# Designing a nanobody against a Devosia DUF4180 protein

The target is a DUF4180 domain-containing protein from Devosia.

Target sequence: MCELPPEGGLLGGELTGPDLIGEAYDADPDIIVVPVIRLAPGFLDLGTRIAGEVFQKMEQYGRRLVIQGDIATEVAASKALHDFVYETNRRGHHLFVPDHAGLIARLG

Starting nanobody, numbered sequentially along the chain: EVQLVESGGGLVQAGGSLRLSCAASGSISGIFVVGWYRQAPGKQRVVVASITGRGSIDYSNSVKGRFTISRDNAKNTVYLQMNSLKPEDTAVYYCWLMDIWYFDYWGQGTQVTVSS

Predicted starting complex, target first:
């Protein structure tokens, strides 16, 4: 498991799915944890297709992606995002967790 | 693979109605969301309406109260009922689907033209 720091390129912007795997290359983790502050603008708007493309790349590379942080405002504003998060978490491969305690509870 | 085919576009006077259909074919193992985008000349493709695999529905503010999205799972078809059409609704309308494996698919588009 590799937990990315809050500093660095934004996922869905200058940091692509392959770049994300490259940033964690030395650890070669099964699970990459990305804090929500590292998400590019529009990542949580499914209509931009940014999240879908990133999750698709993680599927193709056989990596689990975990998004860690508070997204309650975005989830409340979009039923599509709410259901996307719900189904992702219910499937349990990729995860959205609110904080580090939530990460440990889901993976621990 | 999934194929999406739109139909129902055309020329209509302002205040009129159209119903778009999007028929999905191929191997669909499940969906996160399916819906409609539109692209007016010289503008970006933007979301109009969506319905999730769980049945939750979103509309853009510009179409709320005028458009209704629905689906018929037996026919693998999604509909967009467009009422009270305005000239600013003129665009190519695209069907879009994201499956549970995060692949997305687009139809070829259907032209809607609303004359004043």
């Amino acid at each position: 498991m590799c937990e990315l720091p809050p500093e660095g390129g934004l996922l869905g912007g200058e940091l692509t799915g392959p770049d994300l795997i490259g940033e964690a290359y030395d650890a070669d983790p099964d699970i990459i944890v990305v804090p929500v502050i590292r998400l590019a603008p529009g990542f949580l708007d499914l209509g931009t297709r940014i999240a879908g493309e990133v999750f698709q790349k993680m599927e193709q590379y056989g990596r689990r992606l975990v998004i860690q942080g508070d997204i309650a405002t975005e989830v409340a504003a979009s039923k599509a995002l709410h259901d996307f998060v719900y189904e992702t978490n219910r499937r349990g491969h990729h995860l959205f967790v609110p904080d580090h305690a939530g990460l440990i509870a889901r993976l621990g | 693979e999934v194929q999406l085919v739109e139909s129902g576009g055309g020329l209509v006077q302002a205040g009129g109605s159209l119903r778009l259909s999007c028929a999905a074919s191929g191997s669909i193992s499940g969906i996160f969301v399916v819906g409609w985008y539109r692209q007016a000349p010289g503008k970006q493709r933007v979301v109009v309406a969506s319905i999730t695999g769980r049945g939750s529905i979103d509309y853009s503010n510009s179409v709320k109260g005028r458009f209704t999205i629905s689906r018929d799972n037996a026919k693998n078809t999604v509909y967009l009922q467009m009422n009270s059409l305005k000239p600013e609704d003129t665009a190519v309308y695209y069907c879009w689907l994201m499956d549970i494996w995060y692949f997305d698919y687009w139809g070829q588009g259907t032209q809607v033209t609303v004359s004043s």

All structures here are models, and every effect on binding is a prediction drawn from the modelled interface, not a measurement.

## Trial 1

Q: What does p.Asp58Tyr/p.Met98Phe/p.Tyr102Phe do to the starting nanobody, our first baseline?

A: Predicted binding is sharply reduced, and the variant has no reliable pose. In the baseline, CDR2's Asp58 hydrogen-bonds to the target backbone at Lys79 and Ala80. In CDR3, Met98 rests against target Phe84, while Tyr102 lies among target Phe55, Gln56, Glu59, Phe84 and His94 and hydrogen-bonds to Thr88. The mutations remove polar groups and add bulk together, so none can be blamed alone.

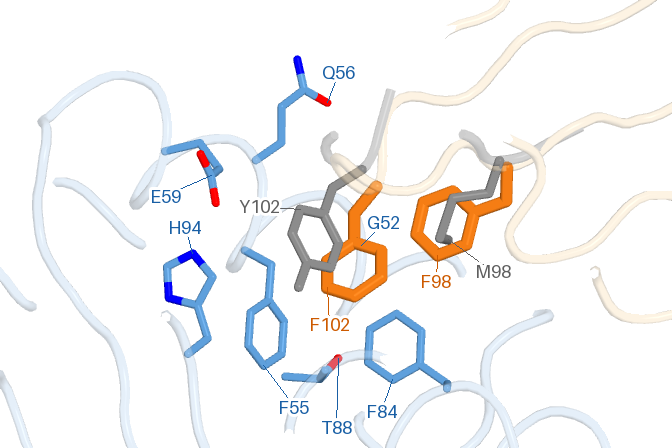
Mutations p.Tyr102Phe/p.Met98Phe laid onto the baseline pose near Phe55, Phe84 and Thr88, with old side chains gray, new ones orange and target residues blue. The close-ups each come from a single predicted structure, whose polar contacts are dashed; only those that persist from model to model count as bonds in the text.

## Trial 2

Q: How does p.Met98Gln/p.Tyr102Ile/p.Phe103His in CDR3 fare?

A: It scores far below the baseline, with no dependable pose. Glutamine puts a polar amide where methionine meets target Phe84, isoleucine removes the ring and hydroxyl at 102, and histidine replaces the phenyl ring against target Gln56. Their combined loss of nonpolar surface may be responsible.

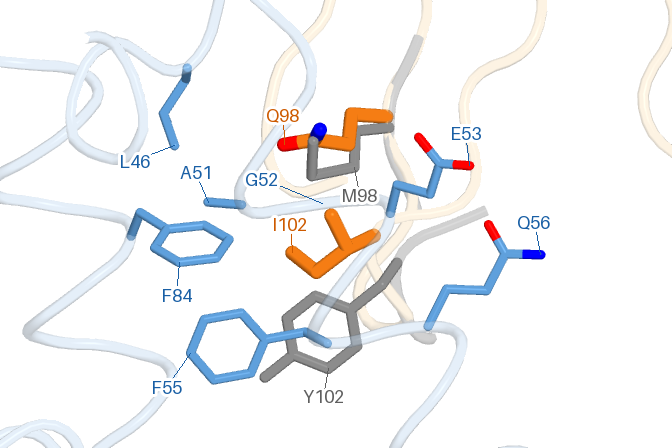
Mutations p.Tyr102Ile/p.Met98Gln laid onto the baseline pose near target Phe55, Gln56 and Phe84.

## Trial 3

Q: What happens with p.Ser56Lys in CDR2?

A: The mutation is predicted to impair binding severely, leaving the pose uncertain. Ser56 sits against target Lys79 and hydrogen-bonds to Asp83. A lysine could in principle pair with that aspartate, but it may be too long for the space, and it brings positive charge close to Lys79.

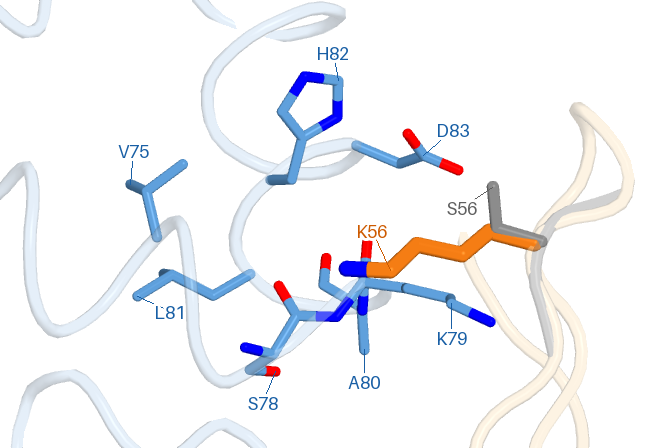
Mutation p.Ser56Lys laid onto the baseline pose near target Lys79, Ala80 and Asp83.

## Trial 4

Q: What is the effect of p.Phe32Trp in CDR1?

A: Predicted binding is reduced, and the model cannot place the variant with confidence. Phe32 touches target Phe84 and Glu87. Tryptophan keeps the aromatic character, so its extra size is the likelier problem.

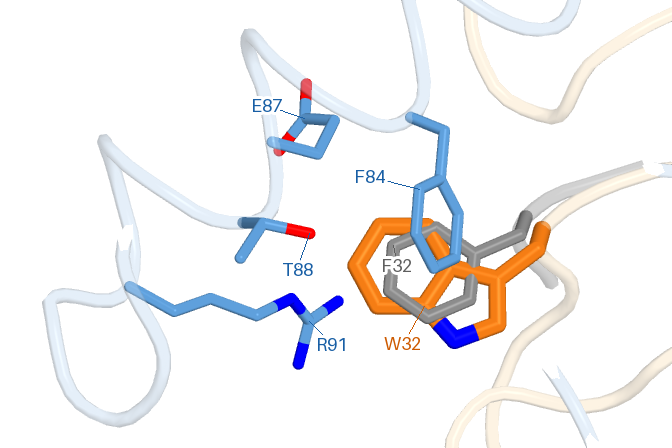
Mutation p.Phe32Trp beside target Phe84, Glu87 and Thr88.

## Trial 5

Q: How does p.Tyr102Leu compare with the baseline?

A: It scores far lower and yields no trustworthy pose. Leucine is hydrophobic, but it offers neither a flat ring for the site around target Phe55 and Phe84 nor a hydroxyl for Thr88. Hydrophobicity alone appears insufficient here.

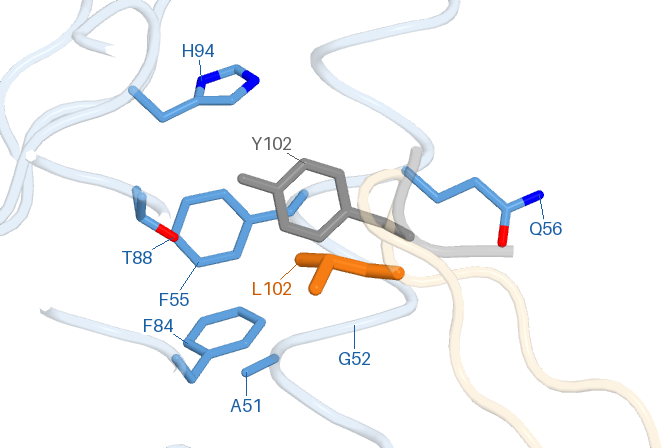
Mutation p.Tyr102Leu laid onto the baseline pose near target Phe55, Phe84 and Thr88.

## Trial 6

Q: What comes of p.Ile57Gln/p.Trp101Glu/p.Tyr102Lys?

A: The set is predicted to impair binding, and no clear pose emerges. CDR2's Ile57 bonds to target Lys79 through its backbone, which glutamine could also do. Glutamate might complement target Arg91, Trp101's partner, but the variant trades both CDR3 rings for charges. Losing Tyr102 is a plausible cause, though it is not isolated here.

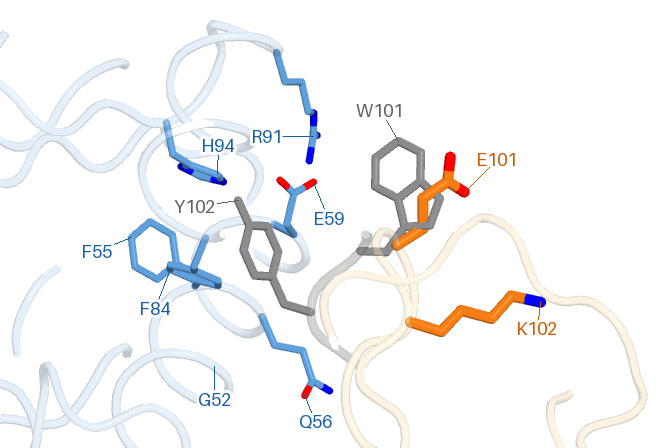
Mutations p.Tyr102Lys/p.Trp101Glu laid onto the baseline pose near target Glu59, Phe84 and Arg91.

## Trial 7

Q: What does p.Trp96Arg, at the base of CDR3, do?

A: Predicted binding falls steeply, and the pose is unresolved. Trp96 only grazes target Leu46 and Arg49, so its contacts hardly explain so large an effect. Arginine may repel Arg49, or the tryptophan may help support the nanobody's own loop.

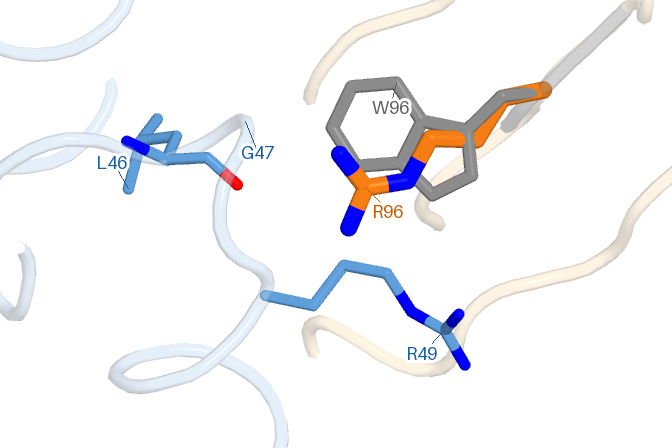
Mutation p.Trp96Arg laid onto the baseline pose near target Leu46, Gly47 and Arg49.

## Trial 8

Q: Where does p.Ile57Thr/p.Asp58Glu/p.Trp101Phe land?

A: It scores above the baseline and replaces it, so all three mutations carry forward. Glu58, a carbon longer than aspartate, hydrogen-bonds to target Ser78 while keeping a bond to the Ala80 backbone. Thr57 just brushes target Lys79, without the earlier backbone bond, and Phe101 still lies against target Arg91.

Elsewhere, binder Val47 meets target Gly47, Tyr102's backbone bonds to target Gln56, and Phe103 reaches target Gln60, while Ile100 loses its backbone bond to Arg91. The interface seems to settle a little differently, and this trial cannot assign the credit to one mutation.

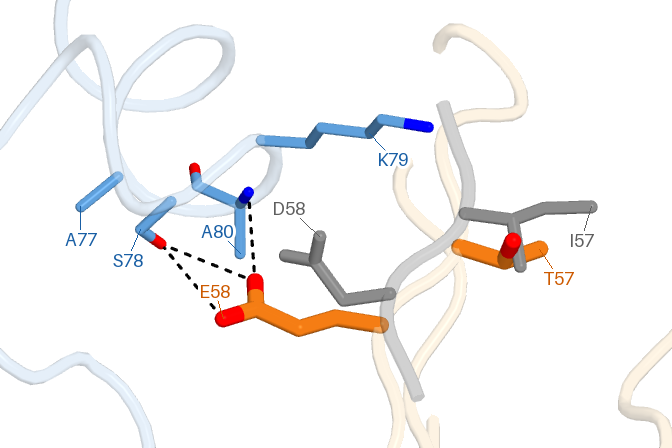
Mutations p.Asp58Glu/p.Ile57Thr beside target Ser78, Lys79 and Ala80.

## Trial 9

Q: What follows from p.Thr52Tyr/p.Ser56Gly/p.Phe103His?

A: Predicted binding is greatly reduced, with no credible pose. CDR2's Thr52 and Ser56 both hydrogen-bond to target Asp83. Glycine has no hydroxyl, and tyrosine holds its own much farther out and may crowd target Ala80. Histidine also alters the ring facing target Gln56 and Gln60, so the cause may be shared.

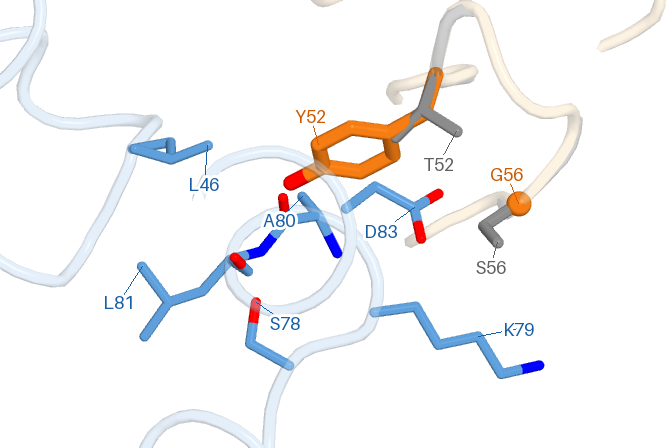
Mutations p.Thr52Tyr/p.Ser56Gly laid onto the baseline pose near target Lys79, Ala80 and Asp83.

## Trial 10

Q: How does CDR3 respond to p.Met98Arg/p.Phe103Met/p.Asp104Ser?

A: The variant scores well below the baseline, a large drop that leaves its placement in doubt. Arginine brings a charge to the nonpolar contact with target Phe84, methionine removes the ring against target Gln56 and Gln60, and serine cannot keep Asp104's salt bridge to target Arg49. Any of these could contribute.

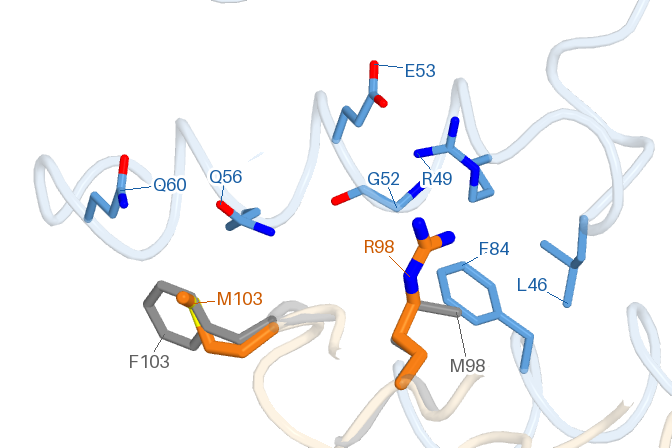
Mutations p.Met98Arg/p.Phe103Met laid onto the baseline pose near target Gln56, Gln60 and Phe84.

## Trial 11

Q: Does p.Phe101Tyr change the prediction?

A: Predicted binding is essentially unchanged, and the baseline keeps Phe101. Both rings lie against target Arg91. The added hydroxyl gains no hydrogen bond, which suggests that the ring provides the useful contact.

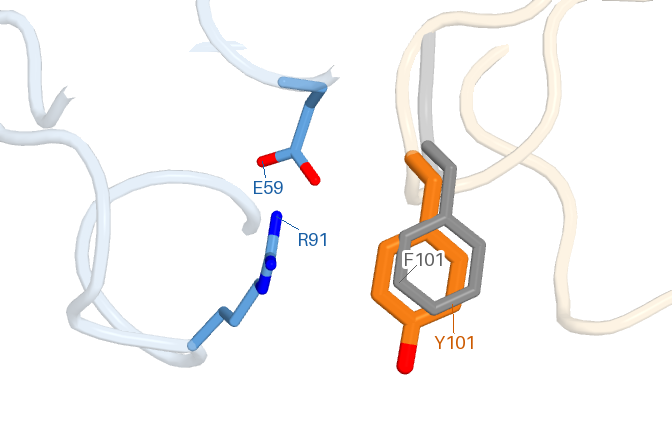
Mutation p.Phe101Tyr beside target Glu59 and Arg91.

## Trial 12

Q: What is the result of p.Gly53Ile in CDR2?

A: It is predicted to improve binding and joins the baseline. Glycine makes no lasting contact with the target, whereas isoleucine nestles against target Glu87, probably along the nonpolar stem of that side chain. Neighboring Arg54 gives up its own close packing with Glu87, but filling the empty space seems to outweigh that loss.

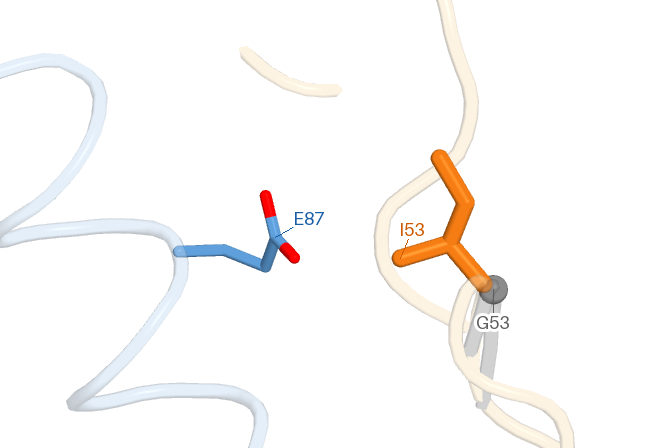
Mutation p.Gly53Ile beside target Glu87.

## Trial 13

Q: What does p.Tyr102Lys do on its own?

A: The variant scores far below the baseline and has no well-defined pose. Although target Glu59 offers an opposite charge nearby, a flexible cation is probably a poor substitute for a ring beside target Phe55 and Phe84. Tyrosine's hydroxyl, which bonds to target Thr88, is gone too.

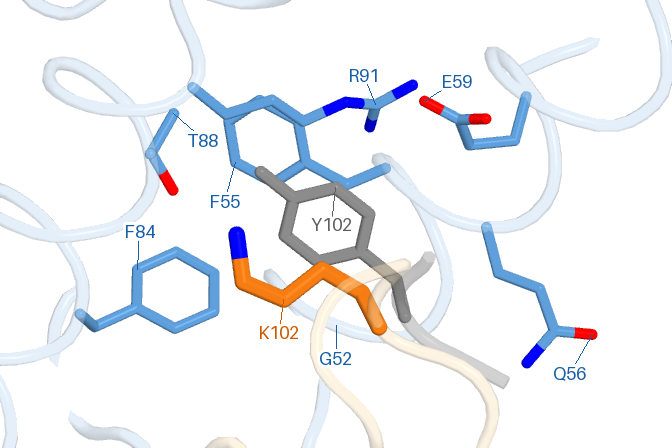
Mutation p.Tyr102Lys laid onto the baseline pose near target Phe55, Glu59, Phe84 and Thr88.

## Trial 14

Q: How does p.Thr52Lys/p.Glu58Asp/p.Phe101Asn turn out?

A: Predicted binding is reduced, and the nanobody docks differently. Residue 52 leaves target Ala80 and Asp83 to form a salt bridge with Asp70. Asp58 skims target Thr73 instead of bonding to Ser78 and Ala80, and Asn101 exchanges the Arg91 contact for a backbone bond to target Asn89. These new contacts apparently do not make up for the old arrangement.

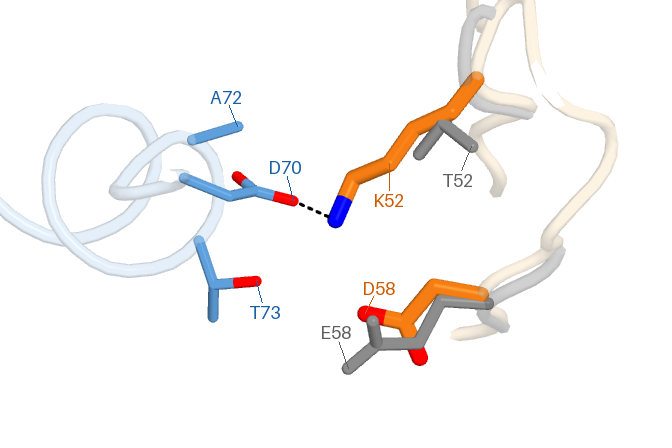
Mutations p.Thr52Lys/p.Glu58Asp near target Asp70 and Thr73, with the old binder laid onto the new pose.

## Trial 15

Q: What about p.Phe101Trp, which restores the starting residue?

A: This reversion is predicted to impair binding. Tryptophan contacts target Glu59 in place of Arg91, and binder Phe103 loses touch with target Gln60. Since phenylalanine and tyrosine perform alike, a single ring seems to fit best, hinting that Phe101 contributed to the gain in trial 8.

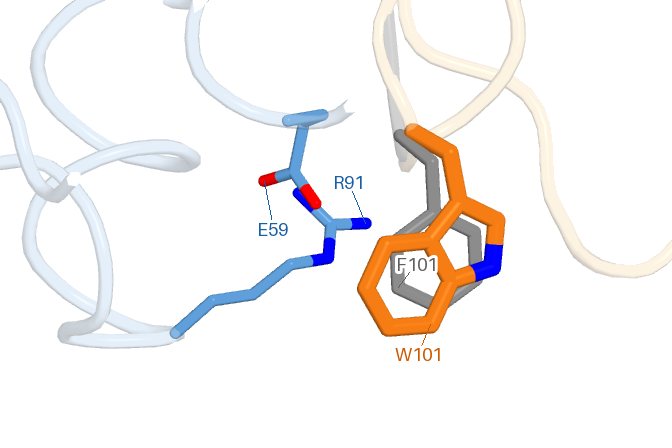
Mutation p.Phe101Trp beside target Glu59 and Arg91.

## Trial 16

Q: What is the effect of p.Tyr102Phe alone?

A: It scores below the baseline. Phenylalanine retains the contacts with target Phe55, Gln56, Glu59, Phe84 and His94, plus the backbone bond to Gln56, but loses the hydrogen bond to Thr88. The hydroxyl therefore appears to matter. Leucine and lysine each cause a larger drop, suggesting that the ring matters as well.

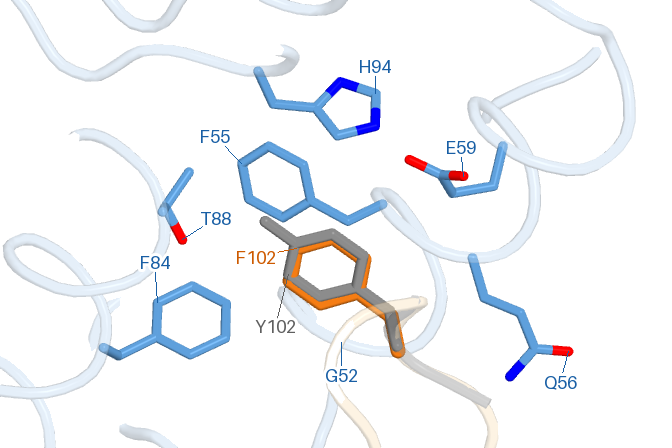
Mutation p.Tyr102Phe among target Phe55, Gln56, Phe84, Thr88 and His94.

## Trial 17

Q: How does p.Ile53Ser/p.Phe101Trp/p.Phe103Tyr compare?

A: Predicted binding is reduced. The small Ser53 scarcely reaches target Glu87, and Tyr103 keeps target Gln56 but not Gln60. Trp101 stays against target Arg91 this time. Tryptophan alone already lowers the prediction and costs the Gln60 contact, so the effects of serine and tyrosine remain uncertain.

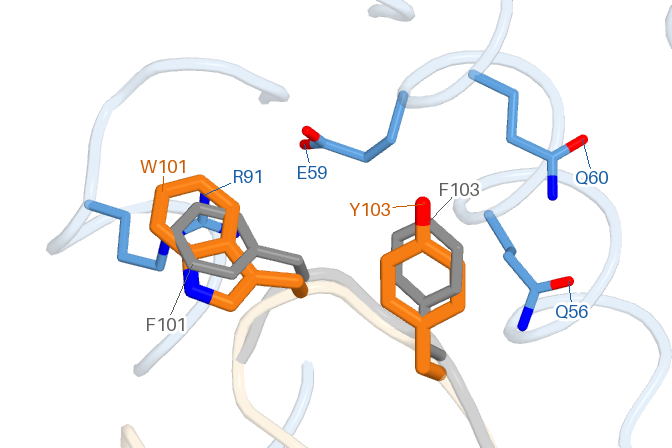
Mutations p.Phe103Tyr/p.Phe101Trp beside target Gln56, Gln60 and Arg91.

## Trial 18

Q: What happens with p.Phe32Leu in CDR1?

A: Predicted binding is improved, and the mutation is kept. Leucine touches target Phe84 and Glu87 just as phenylalanine does, while binder Arg54 regains its packing with Glu87 and Phe101 adds target Glu59. Together with the tryptophan result, this suggests a tight spot where a smaller hydrophobic side chain lets the surrounding loops settle closer.

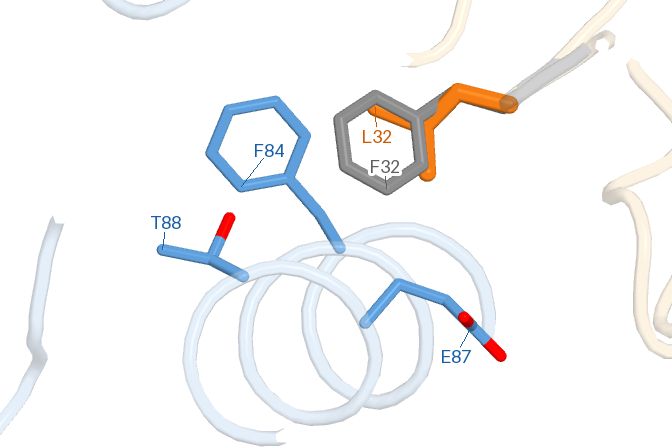
Mutation p.Phe32Leu beside target Phe84, Glu87 and Thr88.

## The final design

The best design comes from trial 18 and carries p.Phe32Leu/p.Gly53Ile/p.Ile57Thr/p.Asp58Glu/p.Trp101Phe. Its predicted binding is far above that of the starting nanobody, and its interface is modelled with confidence.

Final sequence: EVQLVESGGGLVQAGGSLRLSCAASGSISGILVVGWYRQAPGKQRVVVASITIRGSTEYSNSVKGRFTISRDNAKNTVYLQMNSLKPEDTAVYYCWLMDIFYFDYWGQGTQVTVSS

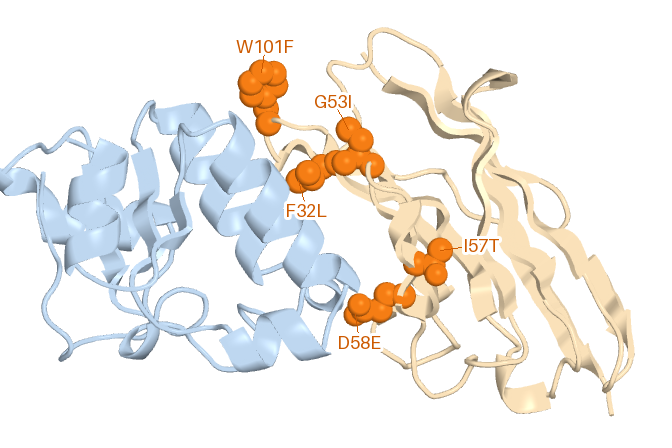
The whole final complex, with the target pale blue, the binder pale orange and side chains that differ from the start as orange spheres.

## What this target wants from a binder

The predictions favor tyrosine at binder position 102, with its ring beside target Phe55 and Phe84 and its hydroxyl bonded to Thr88. Around it, they favor phenylalanine or tyrosine at 101 against target Arg91, and the best design keeps Phe103 against Gln56 and Gln60. Moderately sized hydrophobic residues suit the area around target Phe84 and Glu87: leucine at 32 and isoleucine at 53.

CDR2 supplies much of the modelled polar network. The small hydroxyl residues Thr52 and Ser56 bond to target Asp83, Arg54 forms salt bridges with Asp83 and Glu87, and Glu58 reaches Ser78 and the backbone of Lys79 and Ala80. Binder Tyr37, Val47, Trp96 and Trp106 cover the area around target Gly47 and Arg49. Several of these roles rest on contacts or combined mutations only.

The predictions argue against tryptophan at 32 or 101, against every tested replacement of Tyr102, and against positive charge at 56, 96 or 102, even where an acidic target residue lies close by.